Engineer: What surface does this nanobody cover on its target, a SnoaL-like domain-containing protein from Massarineae?

Analyst: A largely hydrophobic patch formed by strands, helices, a glycine-rich loop and the C-terminal tail. All structures and outcomes here are model predictions, so experiments could show different binding effects.

Engineer: I number each chain sequentially, without an antibody scheme.

The target is: MKLFPILSSTALFLSGVHAIAAGPSTREAITDTLLTFYRSLDLKSESLLRSTTTPDLVFDGTAFASIGVGAPDPMVGQDVIAPALIASLPMTTSHNLANLRVVFHLEGAKANVTAYVLAYHYKLLSEPAESTSNVYLMSNFVEGLARRESGVWKLERVRLEPFFQSGNLEVMGLGA

The starting nanobody is: EVQLVESGGGLVQAGGSLRLSCVASGIDLGLLRTAWYRQPPGNERDWVATINFFFIKYADSVKGRFTVSRDNAKNTLYLQMNSLEPEDTATYYCWDGTNKIWGQGTLVTVSS

Co-folded model of the target and the binder:
Amino acid sequence: MKLFPILSSTALFLSGVHAIAAGPSTREAITDTLLTFYRSLDLKSESLLRSTTTPDLVFDGTAFASIGVGAPDPMVGQDVIAPALIASLPMTTSHNLANLRVVFHLEGAKANVTAYVLAYHYKLLSEPAESTSNVYLMSNFVEGLARRESGVWKLERVRLEPFFQSGNLEVMGLGA
Amino acid sequence: EVQLVESGGGLVQAGGSLRLSCVASGIDLGLLRTAWYRQPPGNERDWVATINFFFIKYADSVKGRFTVSRDNAKNTLYLQMNSLEPEDTATYYCWDGTNKIWGQGTLVTVSS
Repeated sequence: MKLFPILSSTALFLSGVHAIAAGPSTREAITDTLLTFYRSLDLKSESLLRSTTTPDLVFDGTAFASIGVGAPDPMVGQDVIAPALIASLPMTTSHNLANLRVVFHLEGAKANVTAYVLAYHYKLLSEPAESTSNVYLMSNFVEGLARRESGVWKLERVRLEPFFQSGNLEVMGLGA
Repeated sequence: EVQLVESGGGLVQAGGSLRLSCVASGIDLGLLRTAWYRQPPGNERDWVATINFFFIKYADSVKGRFTVSRDNAKNTLYLQMNSLEPEDTATYYCWDGTNKIWGQGTLVTVSS
């Protein structure tokens, strides 16, 4: 098989290029945790969200006050946050992450994972009319604080910082 | 038994401040949309502000003067009202959009 050329281009050269063990690196595992957290919101899966977060999770969206809407105080506790966050996004959503970075803490058991998030929110009508009024777009920075818990990286804190918003805020259920 | 109980209403001079509280029992206000409404004498209920998981939105007539907050540990919704005007005179109600439950209301009277 030609993998022997990778292994064997080379017995000397490929032995100088060590075979990579299967499985994700720690960086990949941490970024996968943040990606899965957002995937859970798009799938509306509370169980998947819980699998990426710690029981003492803190969710901090207070920086949204900077874009002309008020923002609630931070929420504390996975048992409160997980069902509430899922229930708050009943519309179709697509969270798109870019610019992922991981910065490890000196002690080795925690890391910050950050990304840019472009979040589309689409409220489908039962009849396909006025579809352009059905969209709300939020662009924000996310900072996750991840900790290793029984061999799995989980988020103990999620903080959002907005860049901009666009579209119809009523899609988010804020009308009277 | 699900209940919402407002308190903190009273008589205040124009330019003054009041803080209203809405204490919930039998429901978790933090899970869903909750709101303040007011009913001026002889008029329909008007929306004042809504808070959900992500955002707080205010009616234009109160923006910058009123602040909504929520204490999830106490299951309590607050309305801080500053720079009160006689036009703010109303019975203030808290509302739970999930269970469709109103409180009994608390009267605010703003005198000239």

What does I56V, in the binder's CDR2, do?

Analyst: It is predicted to be deleterious. I56 lies along the target's G70, A71 and P72, with a backbone hydrogen bond to G70. The mutant cannot be placed reliably, so the cause is uncertain.

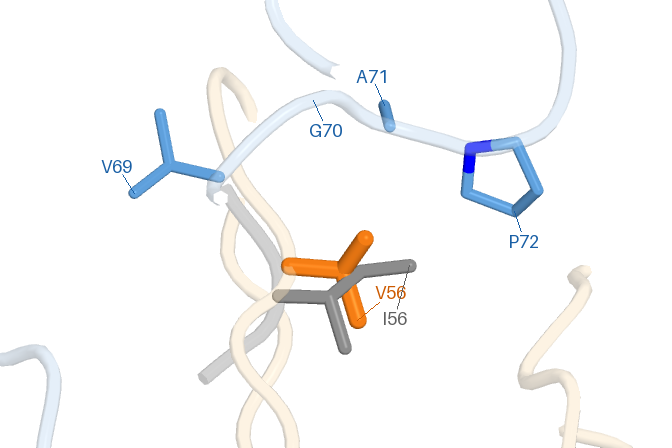
I56V beside target G70, A71 and P72, with the old side chain gray, the new one orange and target residues blue. In every panel, a dashed line is a polar contact in that particular model; the text counts only contacts that most of the models share.

Engineer: And F53I, in the same loop?

Analyst: The modelled interaction gets weaker. F53 nestles among the target's F59, M75, I81, A84, L85 and S88. Isoleucine may fill that pocket poorly, though the mutant's pose is too doubtful to tell.

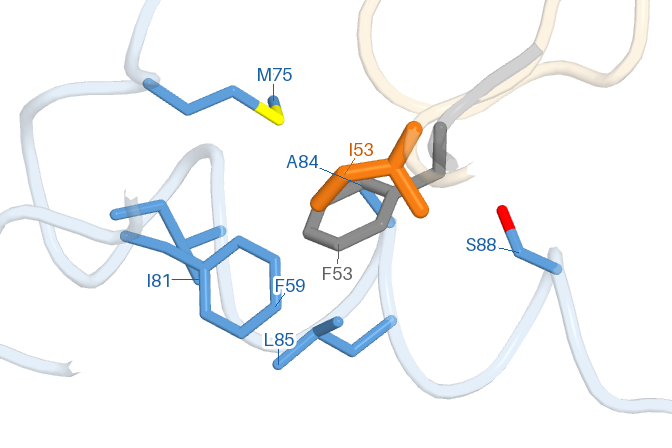
F53I with target F59, M75, I81 and L85.

Engineer: What about N52V/F55M in CDR2?

Analyst: The pair comes out far ahead in the prediction and becomes the best design so far. V52 gives up asparagine's hydrogen bond to the target's M172 backbone, keeps L174 and adds S88. M55 retains the ring's contacts with V69, Y136, M138 and L174, but not F64, L169 or M172.

The binder's F54 also shifts, leaving target L85 and L89 for G61, F64 and a backbone hydrogen bond with A71. A greasier residue at 52 and a flexible one at 55 may let the loop settle better, but neither mutation can take the credit alone.

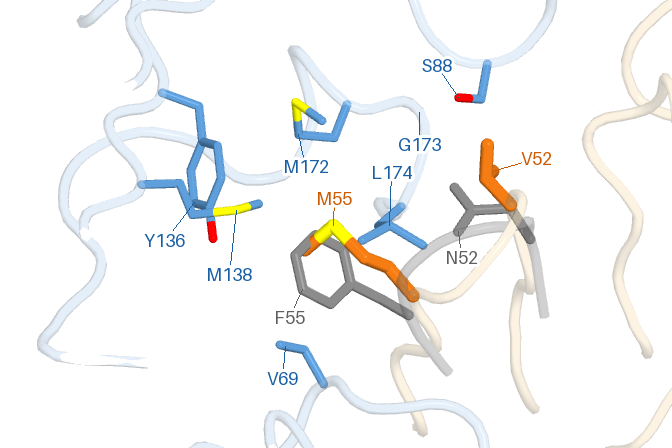
N52V/F55M with target S88, Y136, M138 and L174.

Engineer: What does I56V do on this new background?

Analyst: Here it is predicted to stabilize the complex, and it is carried forward. The backbone at 56 now bonds to target V69 with either residue, and valine exchanges contact with A71 for V69 and G70. The shorter side chain seems to suit the repositioned loop, so a mutation's effect can depend on its neighbours.

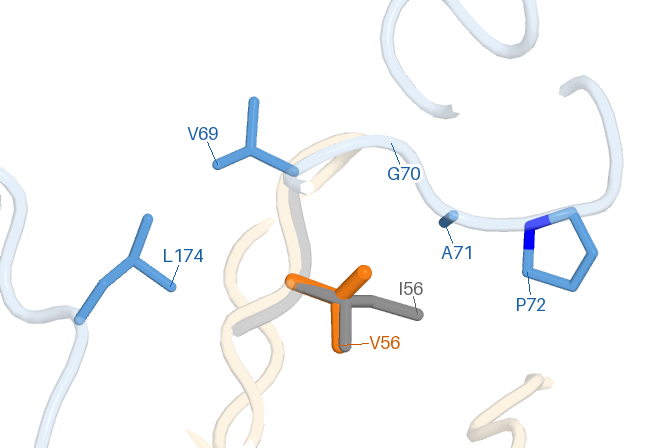
I56V with target V69, G70 and A71.

Engineer: How does T50Y, at the start of CDR2, fare?

Analyst: It falls behind the best design so far in the prediction. T50 touches target L174 and hydrogen-bonds to the G175 backbone. Tyrosine spreads over L174, G175 and A176 but loses that bond, and the binder's framework W47 loses its own bond to G175. Extra contact apparently doesn't compensate.

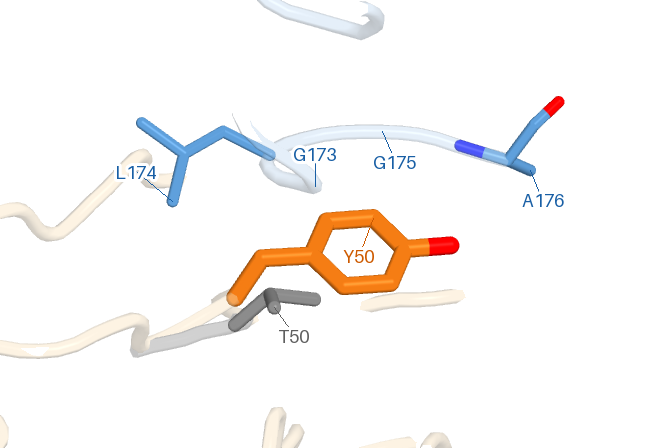
T50Y with target L174, G175 and A176.

Engineer: And V52Q/M55F, back in the middle of CDR2?

Analyst: Together they are predicted to destabilize the complex. Q52 gains a hydrogen bond to the target's A87 backbone but leaves L174. F55 touches M172 and L174, abandoning V69, Y136 and M138. The binder's W47 and T50 also lose their bonds to G175. Either mutation could be responsible.

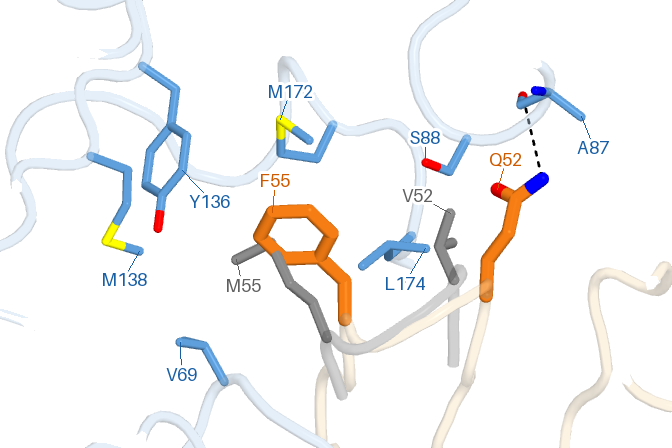
V52Q/M55F with target A87, Y136, M138 and L174.

Engineer: What happens with F53V?

Analyst: The modelled interaction weakens. Valine still meets target M75, A84 and S88, but no longer reaches F59, I81 or L85. Together with the isoleucine result, this suggests the pocket needs the ring's reach.

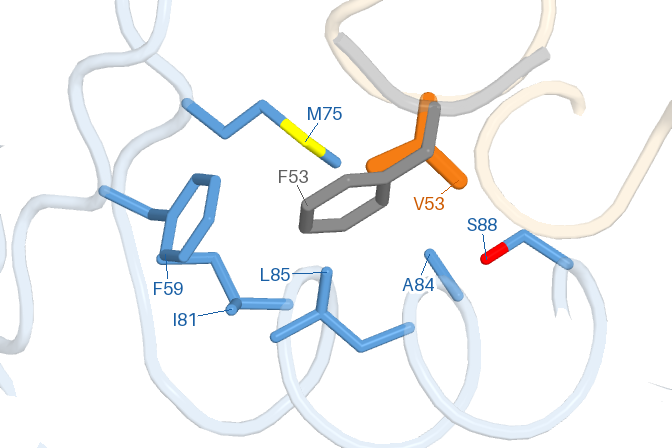
F53V with target F59, M75, I81 and L85.

Engineer: And T50S, which removes a methyl group?

Analyst: That is predicted to be deleterious. Serine stays against target L174, but the bonds to G175 from binder position 50 and W47 both disappear. Threonine's methyl may hold its hydroxyl in the bonding orientation.

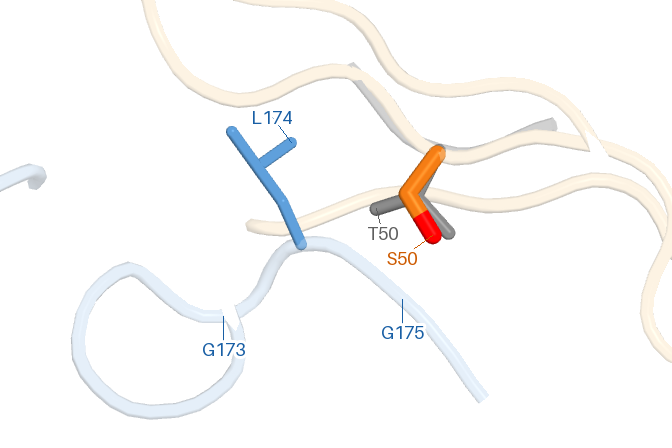
T50S with target L174 and G175.

Engineer: What about L31E/F54L, spanning CDR1 and CDR2?

Analyst: The modelled interaction gets much weaker. L31 rests on the target's P83 and A84, whereas charged E31 keeps only P83. L54 retains F59 and the backbone bond with A71, but trades G61, F64, M138 and L160 for D60 and M75. The binder's M55 also loses M138, and W47 its bond to G175. Lost hydrophobic burial is a plausible cause, though the mutations' shares can't be separated.

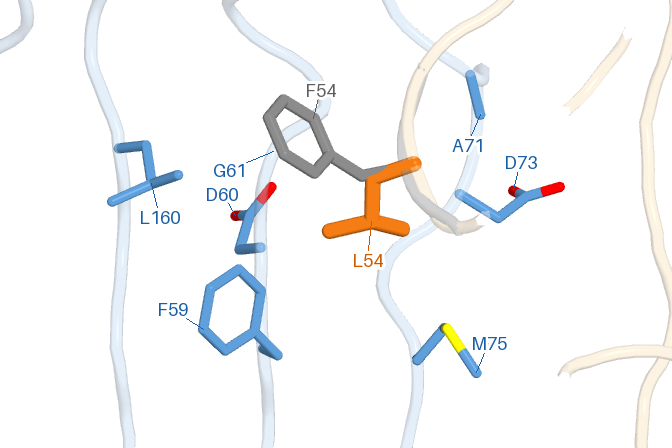
F54L with target F59, D60, M75 and L160.

Engineer: And L31I by itself?

Analyst: It is predicted to be neutral, so leucine stays. Isoleucine touches the same target residues, P83 and A84, suggesting this spot accepts either hydrophobic shape.

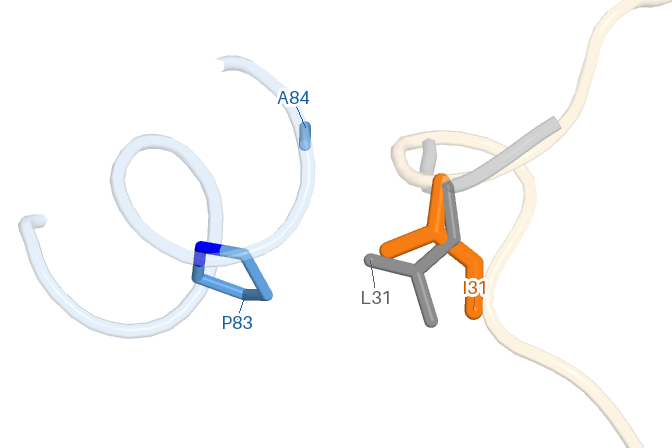
L31I with target P83 and A84.

Engineer: How does T50Q do?

Analyst: It comes out far behind in the prediction. Glutamine keeps target L174 and hydrogen-bonds to the backbones of G173 and G175. However, the binder's R33 moves from G173 toward S88 and P90, and W47 loses its bond to G175. Tyrosine and serine also cost W47 that bond, so threonine may fit without disturbing its neighbours. The contacts don't explain why this loss is so large.

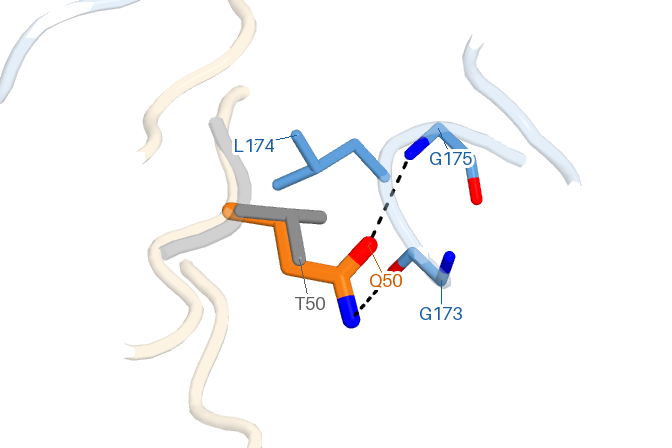
T50Q with target G173, L174 and G175.

Engineer: What does G30A do in CDR1?

Analyst: It is predicted to be beneficial, giving a new best design so far. G30 only grazes target A84, while alanine also brushes M75 and V80. Such faint contacts explain little, though alanine might also make the loop less flexible.

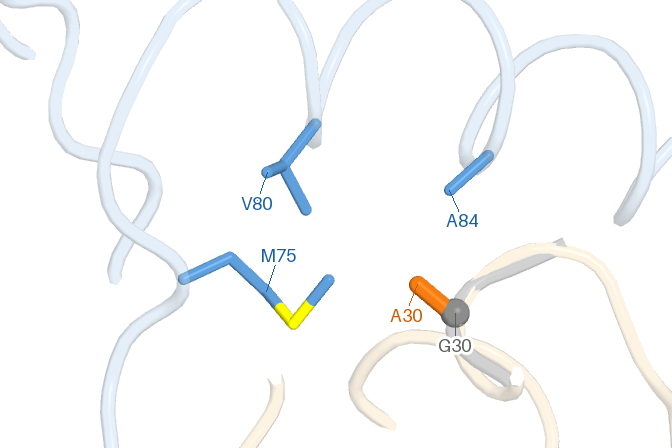
G30A with target M75, V80 and A84.

Engineer: And F53Y/V56P in CDR2?

Analyst: The pair is predicted to destabilize the complex severely. No dependable pose emerges, so any explanation is tentative. Tyrosine would bring a hydroxyl into the greasy pocket around target F59 and L85. Proline lacks the amide hydrogen that V56 may use in its backbone bond with V69. Either could be at fault.

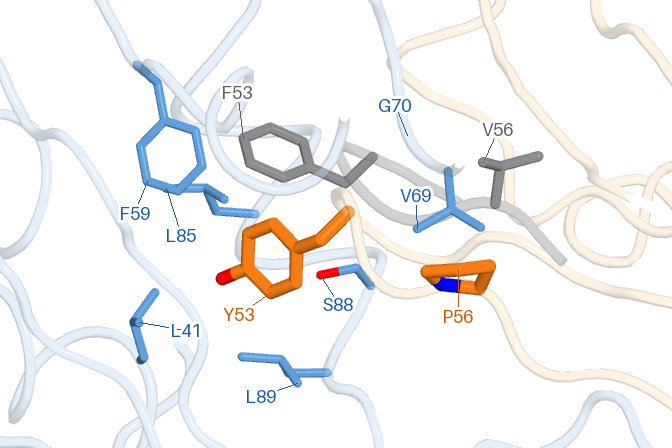
F53Y/V56P with target F59, V69, G70 and L85.

Engineer: What about G97K, in CDR3?

Analyst: The modelled interaction is essentially unchanged, and glycine stays. G97 has no consistent contact, while lysine hydrogen-bonds to the backbones of target G173, G175 and A176. The cost of desolvating and ordering a long, charged side chain may cancel the gain.

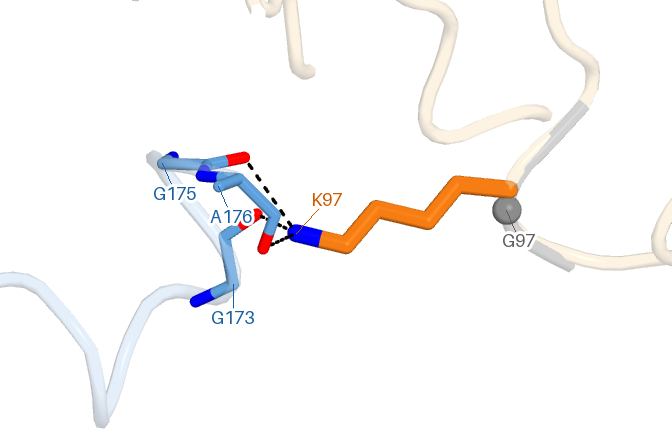
G97K with target G173, G175 and A176.

Engineer: And R33Y/K57W, in CDR1 and CDR2?

Analyst: That mutant is predicted to be strongly deleterious. R33 lies against target G173, and K57 against L169 and L174. Rigid rings may fit these spots worse than flexible chains do, but the mutant's placement is unreliable and neither mutation is isolated.

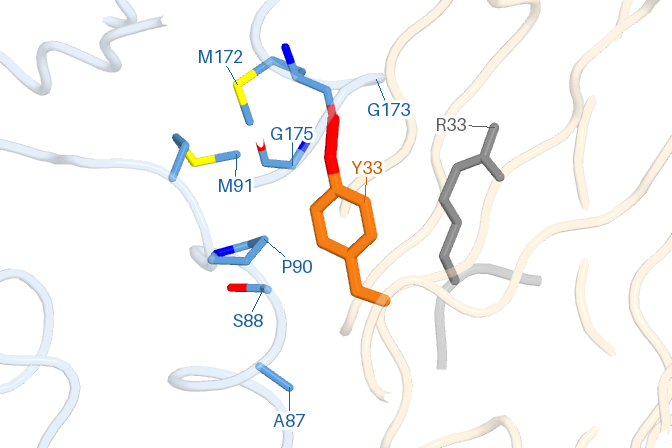
R33Y with target S88, P90 and G173.

Engineer: Which design is best overall?

Analyst: The one carrying G30A/N52V/F55M/I56V. It comes out far ahead of the start in the prediction, with a confidently modelled interface.

Its sequence is: EVQLVESGGGLVQAGGSLRLSCVASGIDLALLRTAWYRQPPGNERDWVATIVFFMVKYADSVKGRFTVSRDNAKNTLYLQMNSLEPEDTATYYCWDGTNKIWGQGTLVTVSS

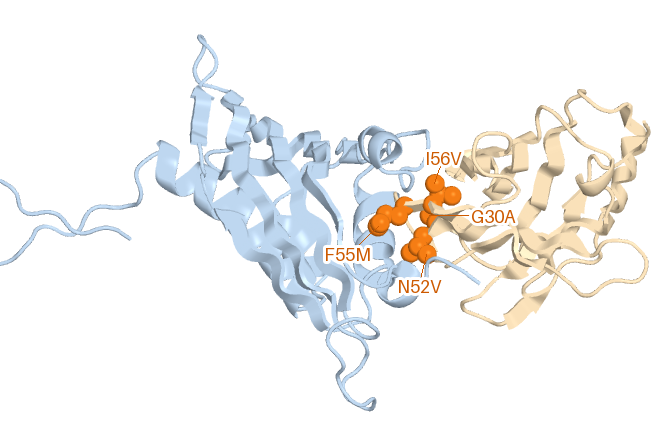
The whole final complex, with the target pale blue, the binder pale orange and side chains that differ from the start as orange spheres.

Engineer: So what does this target want from a binder?

Analyst: The predictions favor a hydrophobic CDR2. F53 fills the pocket by target F59, I81 and L85, and F54 reaches F64, M138 and L160. Valine at 52 and methionine at 55 are favored as a pair, and with them valine at 56. The backbones at 54 and 56 bond to target A71 and V69.

Around that core, they favor T50 and W47 holding the target's G175, alanine at 30, and leucine or isoleucine at 31. They argue against smaller aliphatic residues at 53 and against larger or smaller replacements for T50. L31E/F54L, V52Q/M55F, F53Y/V56P and R33Y/K57W are disfavored as pairs. Extra hydrogen bonds alone bring no predicted gain here, so new ones should not come at the expense of existing contacts.